# Designing a minibinder for an HhH-GPD domain protein

The starting design is a 65-residue minibinder with three helices. It rests its first helix, its second helix and the following loop against an HhH-GPD domain-containing protein from the Bacteroidota/Chlorobiota group.

Target (possibly one domain of the protein): MEKKVDRVEAATKRQQGGQKRGTVSYLEMPGLEGGFVRMVNRLLEEGTLTGDTEADDFLRKSGEAVLLGLLYDQRIRAEYAFTGPIRLHQRLGHLDMGKISRMDLDRLRAVFAETPAVHRFTNRMSEYTIALARAVVDDYDGRAENIWNGNIPAREVEKRVALLPGFGKGKAIKSKYVLHYFGYRDFSSS

Starting binder: MTERERILSHFKFLLRIAYDQGEESSEALMDWFLANVKHPEIAPIVEEAVADSRAKFARERARRQ

The predicted pose of the binder on its target:
């Protein structure tokens, strides 16, 4: 399958019928495509990555929120996925990985399902949230930032993220851009 | 790091990645940013990121000669 309309220039040229050539545009860059391009465009147009200033502010303050936002970026719009963690935090009073790892699954499902839901797929994302929390406890001393803190190069952070429950290559590549944006790491080449 | 500094760094980071693919790629992304930025607080940050990146990439090209 050849590369498709995901190219910034190619996709824009083929979809010019609605005068939106500059609304969705991207280049052949690792991880800068799809939902992430929409989030960058939203920042340019609205001044928030998620469309919700409170959610953006929370993501700047909680590495657990960033990790959970990446997890939830599945089968829903990315910008909405990144608003889920603050809703979860408001309902639990925390995003402590240790406490979440020990939660009863049925209780967490009920928390996810309160209106507005943390995620459209409440059952599966609740399961992944507990599994992810356990992995963070087991491998990173219960703190999400231990995945990326220190002198760990971007490629190693990407490898670590790809191995987490509910993560794959796409979410791992995106993690570098999101962590850089919210100020958790400076991944600039130098 | 302030929010302004984070946003500036973010745009510079994207421009650097594009430049590593080629100068035309970075110029296309710069044009896209400038054409689409509408938020009054983000626009000067994008303008600064583009200006800083252009100057930096020009110095790098001159050094290669």

Helix 1 lies across the target's Val40, Leu43, Leu44, Tyr177, His180 and Tyr181, while the loop's backbone hydrogen-bonds to target Leu44. All structures and binding effects here, however plausible, are computed rather than measured. Each trial mutates the binder's parent sequence, meaning the best design so far.

## Trial 1

If Ala18 to Leu and Lys38 to Leu are adopted, are they worth keeping for binding?

Prediction: No, binding declines. Leu18 in helix 1 packs on target Met29, which alanine only grazes. In the loop, Leu38 keeps the backbone hydrogen bond to target Leu44 but loses lysine's contact with target Glu45, a loss that may outweigh the new packing.

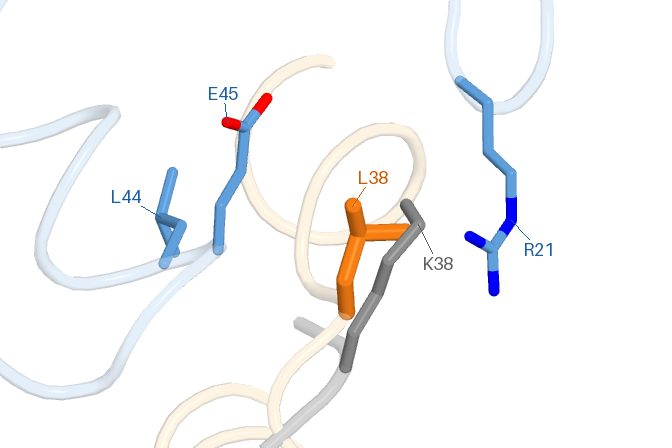
Lys38 to Leu near target Leu44 and Glu45, with the old side chain gray, the new one orange and target residues blue. Here and below, any dashes link polar atoms that lie close in one sampled model; the text goes by what most predictions agree on, which may be fewer bonds.

## Trial 2

Would a variant with Ser9 to Gly, Phe11 to Leu and Val46 to Ile outcompete the parent sequence?

Prediction: No, it would plausibly lose by far, and it has no reliable pose. Glycine removes Ser9's side-chain hydrogen bond to target His180 and can loosen a helix. Leucine offers target Leu43 and Leu44 less surface than Phe11, while Val46 only brushes Leu44. The individual effects cannot be separated.

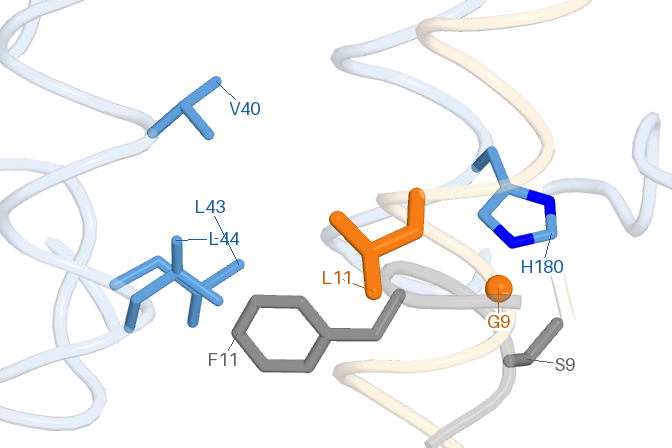
Ser9 to Gly and Phe11 to Leu, with target Leu43, Leu44 and His180.

## Trial 3

What are Ser9 to Asp and Lys38 to His likely to do to binding?

Prediction: Likely diminish it sharply, leaving the placement uncertain. Aspartate puts a charge where a small, neutral serine bonds to target His180, and histidine shortens the side chain that meets target Glu45. Either could be responsible.

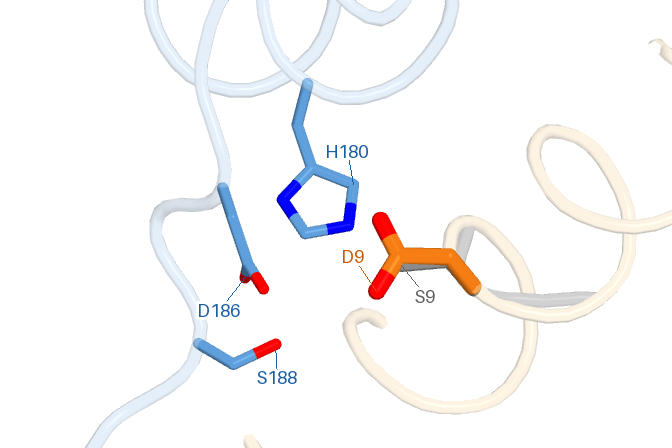
Ser9 to Asp, overlaid on the parent's pose, with target His180, Asp186 and Ser188.

## Trial 4

For binding, is Lys38 to Tyr an improvement or a regression?

Prediction: A regression. As with leucine, the backbone bond to target Leu44 survives and the contact with target Glu45 goes. This lone mutation suggests that lysine's long, positive side chain suits its acidic neighbour.

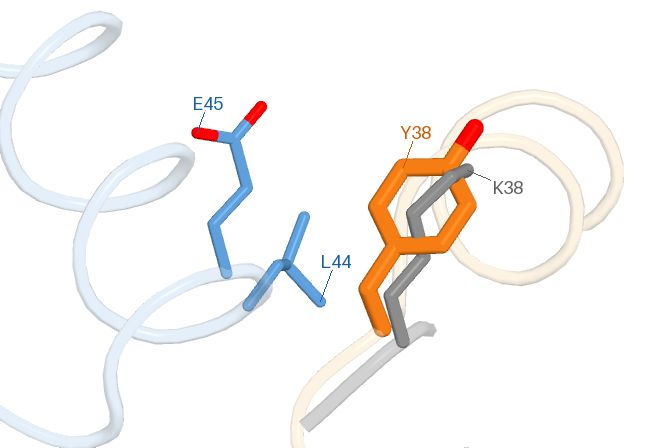
Lys38 to Tyr beside target Leu44 and Glu45.

## Trial 5

What verdict do Ser25 to Trp and Val37 to Tyr earn?

Prediction: Strongly unfavourable; binding drops and no dependable pose emerges. Ser25 in helix 2 has no lasting target contact, whereas Val37 in the loop sits against target Leu44. A ring may crowd that spot, though the tryptophan could also contribute.

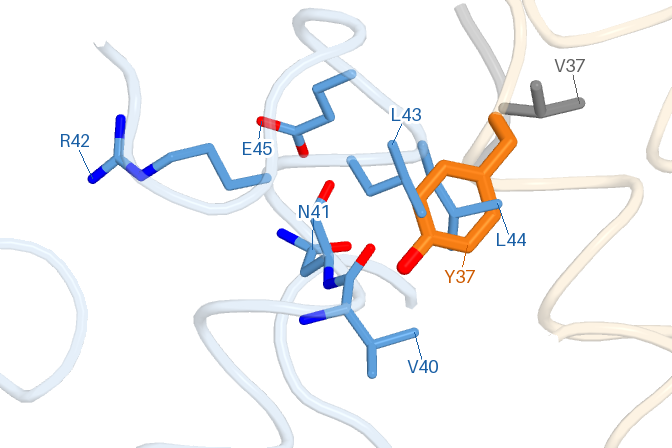
Val37 to Tyr, overlaid on the parent's pose, with target Asn41, Leu44 and Glu45.

## Trial 6

Are Ile7 to Glu, Ala28 to Val and Phe33 to Trp worth keeping?

Prediction: No, binding declines steeply, without a well-defined complex. Ile7 lightly touches target Leu43 and Tyr181, Ala28 makes no steady contact, and Phe33 packs on target Leu44. Added charge or bulk beside this hydrophobic patch could explain the result.

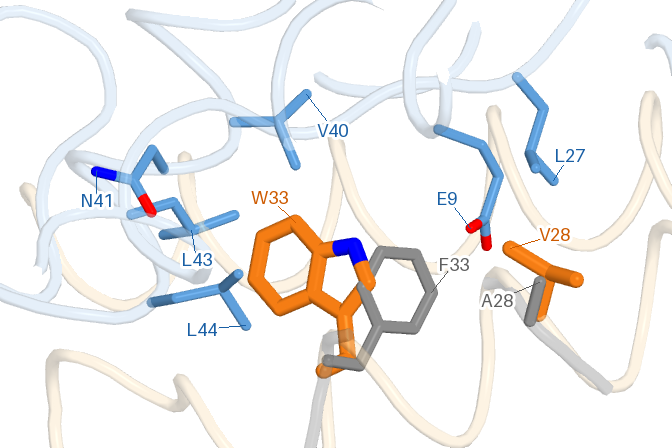
Ala28 to Val and Phe33 to Trp, overlaid on the parent's pose, with target Leu27, Val40 and Leu44.

## Trial 7

Would the Phe11 to Tyr variant outcompete the parent sequence?

Prediction: No, it would plausibly lose badly, with no trustworthy pose. Phe11 packs on target Leu43 and Leu44, and tyrosine adds only a hydroxyl. That group probably lacks room or a polar partner there.

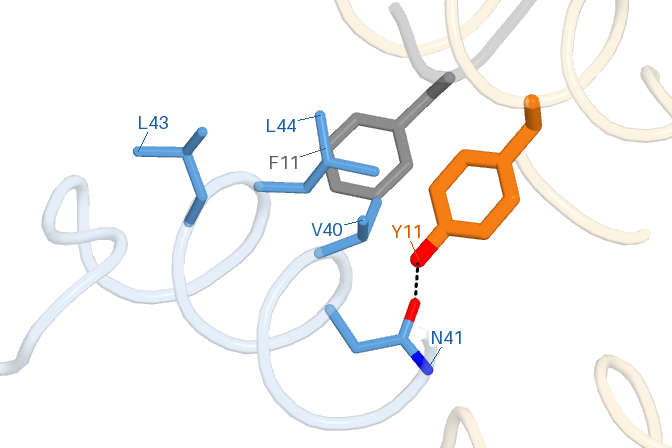
Phe11 to Tyr near target Val40, Leu43 and Leu44.

## Trial 8

How are Ser25 to Ala, Phe33 to Leu and Ile42 to Arg likely to affect binding?

Prediction: They likely diminish it. Ala25 grazes target Tyr26 and Met29, and Leu33 still meets target Leu44. In helix 3, Arg42 trades isoleucine's contact with target Gly47 for packing on Leu44 and a hydrogen bond to the target's Leu43 backbone. However, binder Lys38 loses its Leu44 bond and Glu45 contact, and binder His39 leaves Gly47, suggesting a displaced loop.

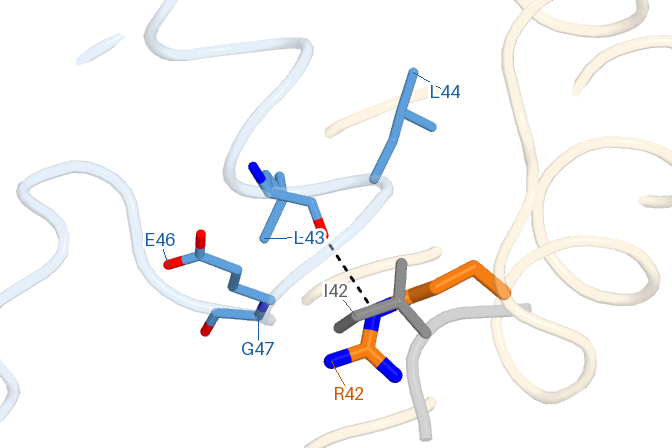
Ile42 to Arg, with target Leu43, Leu44, Glu46 and Gly47.

## Trial 9

Is Asn36 to Trp an improvement or a regression in binding?

Prediction: An improvement, so it enters the parent sequence. Asparagine in helix 2 only skims target Asn41, Leu44 and Glu45. Tryptophan packs on these and on target Lys4, Val5 and Val8, and hydrogen-bonds to Asn41 and Glu45. Binder Arg6 and Trp32 gain hydrogen bonds to the target's Tyr181 backbone and Asn41, respectively. The wider coverage seems to outweigh lost packing of binder Leu14 on target Val40 and of Trp32 on Leu44.

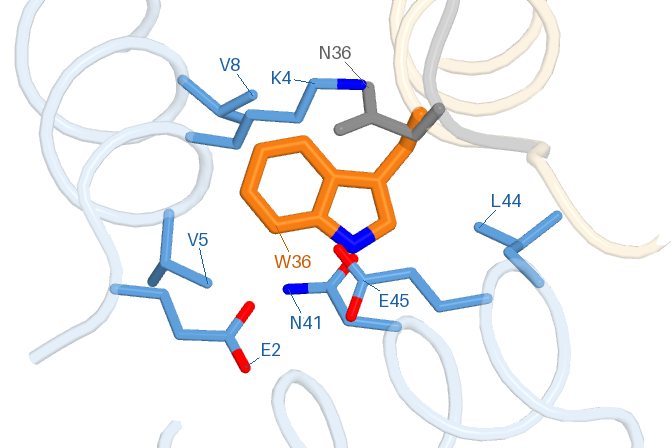
Asn36 to Trp among target Lys4, Val5, Val8, Asn41, Leu44 and Glu45.

## Trial 10

What is the verdict on Ala28 to Arg with Trp32 to Ala?

Prediction: Unfavourable; binding goes down. Position 28 swaps packing on target Tyr26 for a salt bridge with target Glu28. Ala32 gives up tryptophan's contacts with target Leu32, Val37, Val40 and Asn41. Binder Leu14 regains Val40, but binder Trp36 loses Asn41 and binder Arg6 loses its bond to target Tyr181. The salt bridge apparently cannot compensate.

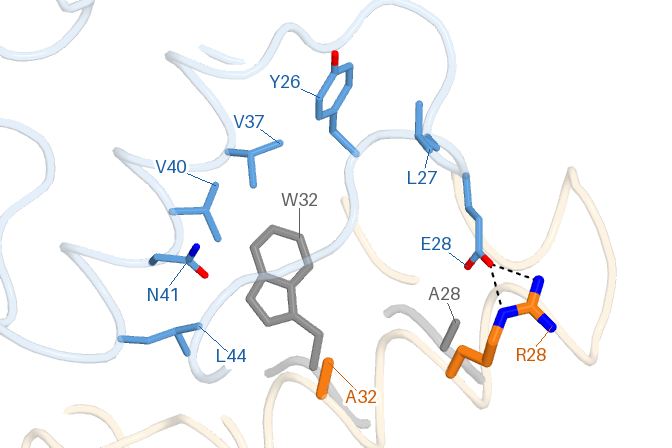
Trp32 to Ala and Ala28 to Arg, with target Tyr26, Glu28, Val37, Val40 and Asn41.

## Trial 11

Would Phe13 to Trp and Val46 to Ser be worth adopting?

Prediction: No, binding falls greatly and the pose is unresolved. Phe13 in helix 1 nestles among target Tyr177, His180, Phe187 and Ser188, where a larger ring may not fit. Val46 hardly reaches the target, but serine could weaken the binder's own fold.

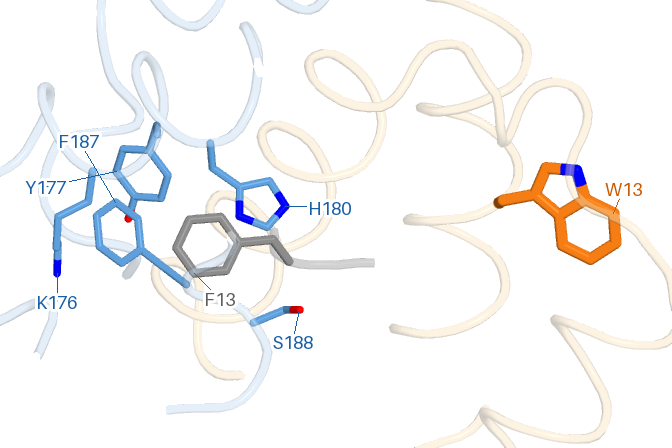
Phe13 to Trp, overlaid on the parent's pose, with target Tyr177, His180, Phe187 and Ser188.

## Trial 12

Would a variant with His10 to Phe, Ile17 to Lys and Trp32 to Ala outcompete the parent sequence?

Prediction: Yes, plausibly, and all three mutations carry forward. His10 packs only on target Tyr181, while Phe10 also reaches target Phe36, Val40, Leu43, Tyr177 and His180. Lys17 keeps target Tyr177 but loses Met29, and Ala32 exchanges tryptophan's contacts for target Val24. Binder Leu14 recovers Val40 and binder Gln21 meets target Pro30, although binder Arg6 and Trp36 lose hydrogen bonds. Filling a largely hydrophobic pocket with Phe10 is an attractive explanation, but that mutation is not tested alone.

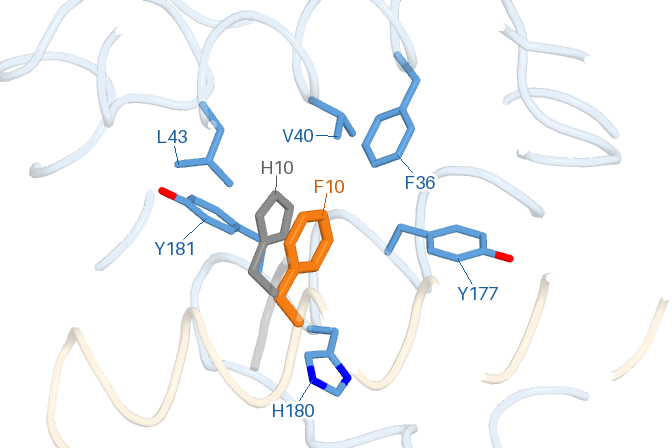
His10 to Phe among target Phe36, Val40, Leu43, Tyr177, His180 and Tyr181.

## Trial 13

What is Phe13 to Glu likely to do to binding?

Prediction: Likely diminish it severely, with no convincing pose. Glutamate replaces a ring packed against target Tyr177, His180 and Phe187 with a charge that prefers water. This site appears to need a well-fitting nonpolar side chain.

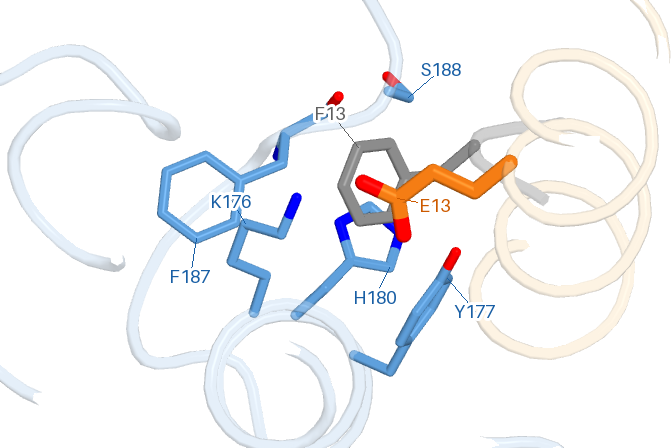
Phe13 to Glu, with target Tyr177, His180, Phe187 and Ser188.

## Trial 14

Do Glu3 to Asp, Phe11 to Tyr and Leu29 to Ile amount to an improvement or a regression?

Prediction: A large regression, with uncertain placement. Aspartate shortens the side chain that forms a salt bridge with target Arg60, and isoleucine reshapes the one touching target Met29. Tyr11, facing target Leu43 and Leu44, may suffice to explain the drop, given trial 7.

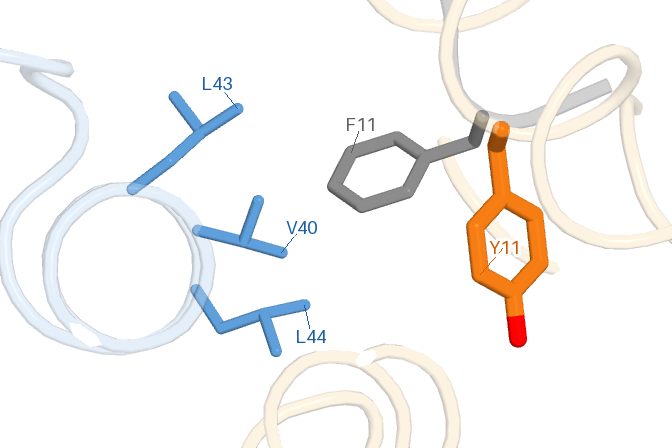
Phe11 to Tyr, overlaid on the parent's pose, with target Val40, Leu43 and Leu44.

## Trial 15

What verdict do Phe10 to Val and Phe13 to Tyr receive?

Prediction: Very unfavourable; binding goes down and no clear pose remains. Valine probably underfills the pocket between target Phe36 and Tyr181, while tyrosine brings a hydroxyl to the site by target Phe187. Either or both may matter.

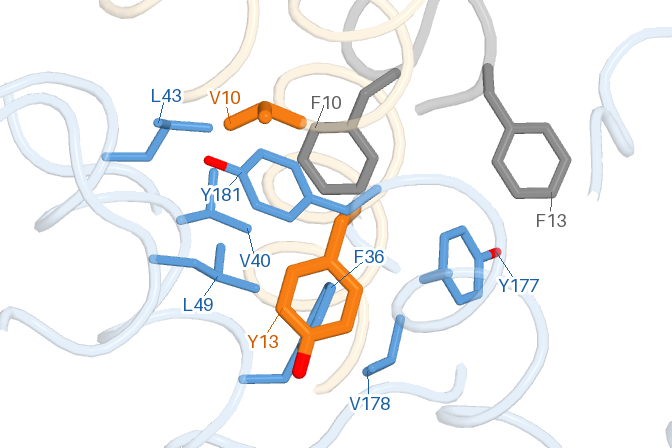
Phe13 to Tyr and Phe10 to Val, overlaid on the parent's pose, with target Phe36, Val40, Tyr177 and Tyr181.

## Trial 16

If Glu3 to Arg and Trp36 to Asn are adopted, are they worth keeping?

Prediction: Yes, binding improves, and both join the parent sequence. Arg3 replaces the salt bridge to target Arg60 with a hydrogen bond to the target's Gly47 backbone. Trp36, by now packing on target Gly22, Asn41 and Leu44, reverts to an asparagine that makes only glancing contact. Binder Arg6 recovers its packing on Arg60 and its bond to target Tyr181, and binder Lys17 reaches target Met29. Helix 1 may sit better, and tryptophan's earlier benefit may depend on its surroundings.

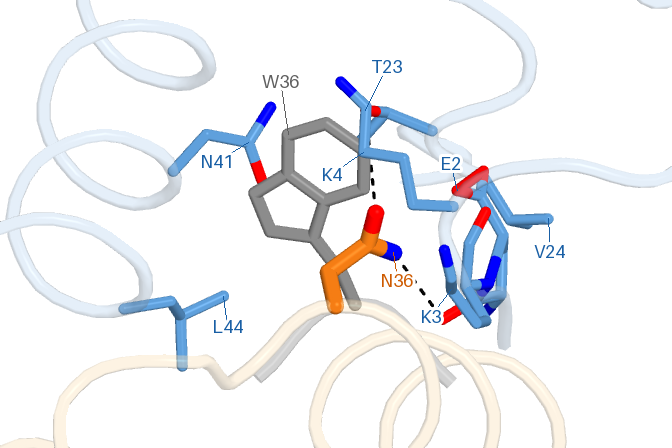
Trp36 to Asn near target Val24, Asn41 and Leu44.

## Trial 17

Would Phe10 to Trp, Gln21 to Tyr and Asn36 to Tyr together outcompete the parent sequence?

Prediction: No, they would plausibly lose heavily, lacking a credible pose. Tryptophan may overfill the pocket lined by target Phe36, Val40 and Tyr177. The tyrosines add bulk near target Met29 and Leu44, so the cause is unclear.

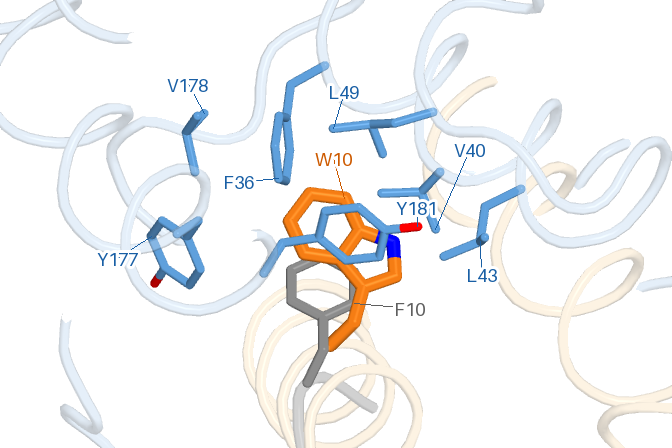
Phe10 to Trp, overlaid on the parent's pose, with target Phe36, Val40, Leu43 and Tyr177.

## Trial 18

What are Arg6 to Ser and Phe13 to Gly likely to do to binding?

Prediction: Likely diminish it greatly, with no settled pose. Arg6 sits near the like-charged target Arg60, yet packs on it and on target Gly183 and bonds to the target's Tyr181 backbone. Serine probably cannot reach these partners, and glycine removes the ring lying against target Tyr177 and Phe187.

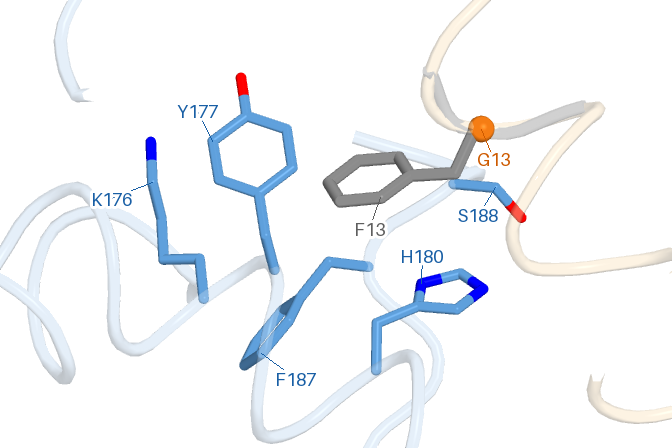
Phe13 to Gly, overlaid on the parent's pose, with target Tyr177, His180, Phe187 and Ser188.

## What this target wants

The best design comes from trial 16 and carries Glu3 to Arg, His10 to Phe, Ile17 to Lys and Trp32 to Ala. It is predicted to bind far better than the start, with a confidently modelled interface.

Final binder: MTRRERILSFFKFLLRKAYDQGEESSEALMDAFLANVKHPEIAPIVEEAVADSRAKFARERARRQ

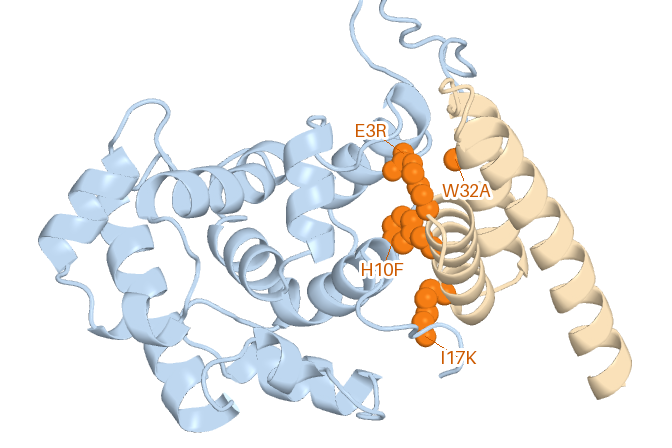
The final complex, with the target pale blue, the binder pale orange and side chains that differ from the start as orange spheres.

The predictions favour a hydrophobic face on helix 1: Phe10 in the pocket by target Phe36 and Tyr181, Phe11 against target Leu43 and Leu44, Phe13 by target Tyr177 and Phe187, and Leu14 on target Val40. Binder Phe33, Val37 and Ile42 add nonpolar cover over target Leu44.

Around this core, they favour polar anchors: a small Ser9 bonding to target His180, long Arg3 and Arg6 side chains reaching the target's backbone, and a loop whose Lys38 and His39 backbones bond to target Leu44.

They disfavour a hydroxyl on the ring at binder position 11, an acid at 13 and the loss of lysine at 38. Resizing the rings at 10 or 13, replacing Ser9 and disturbing the loop also look risky, though that evidence comes from combined mutations.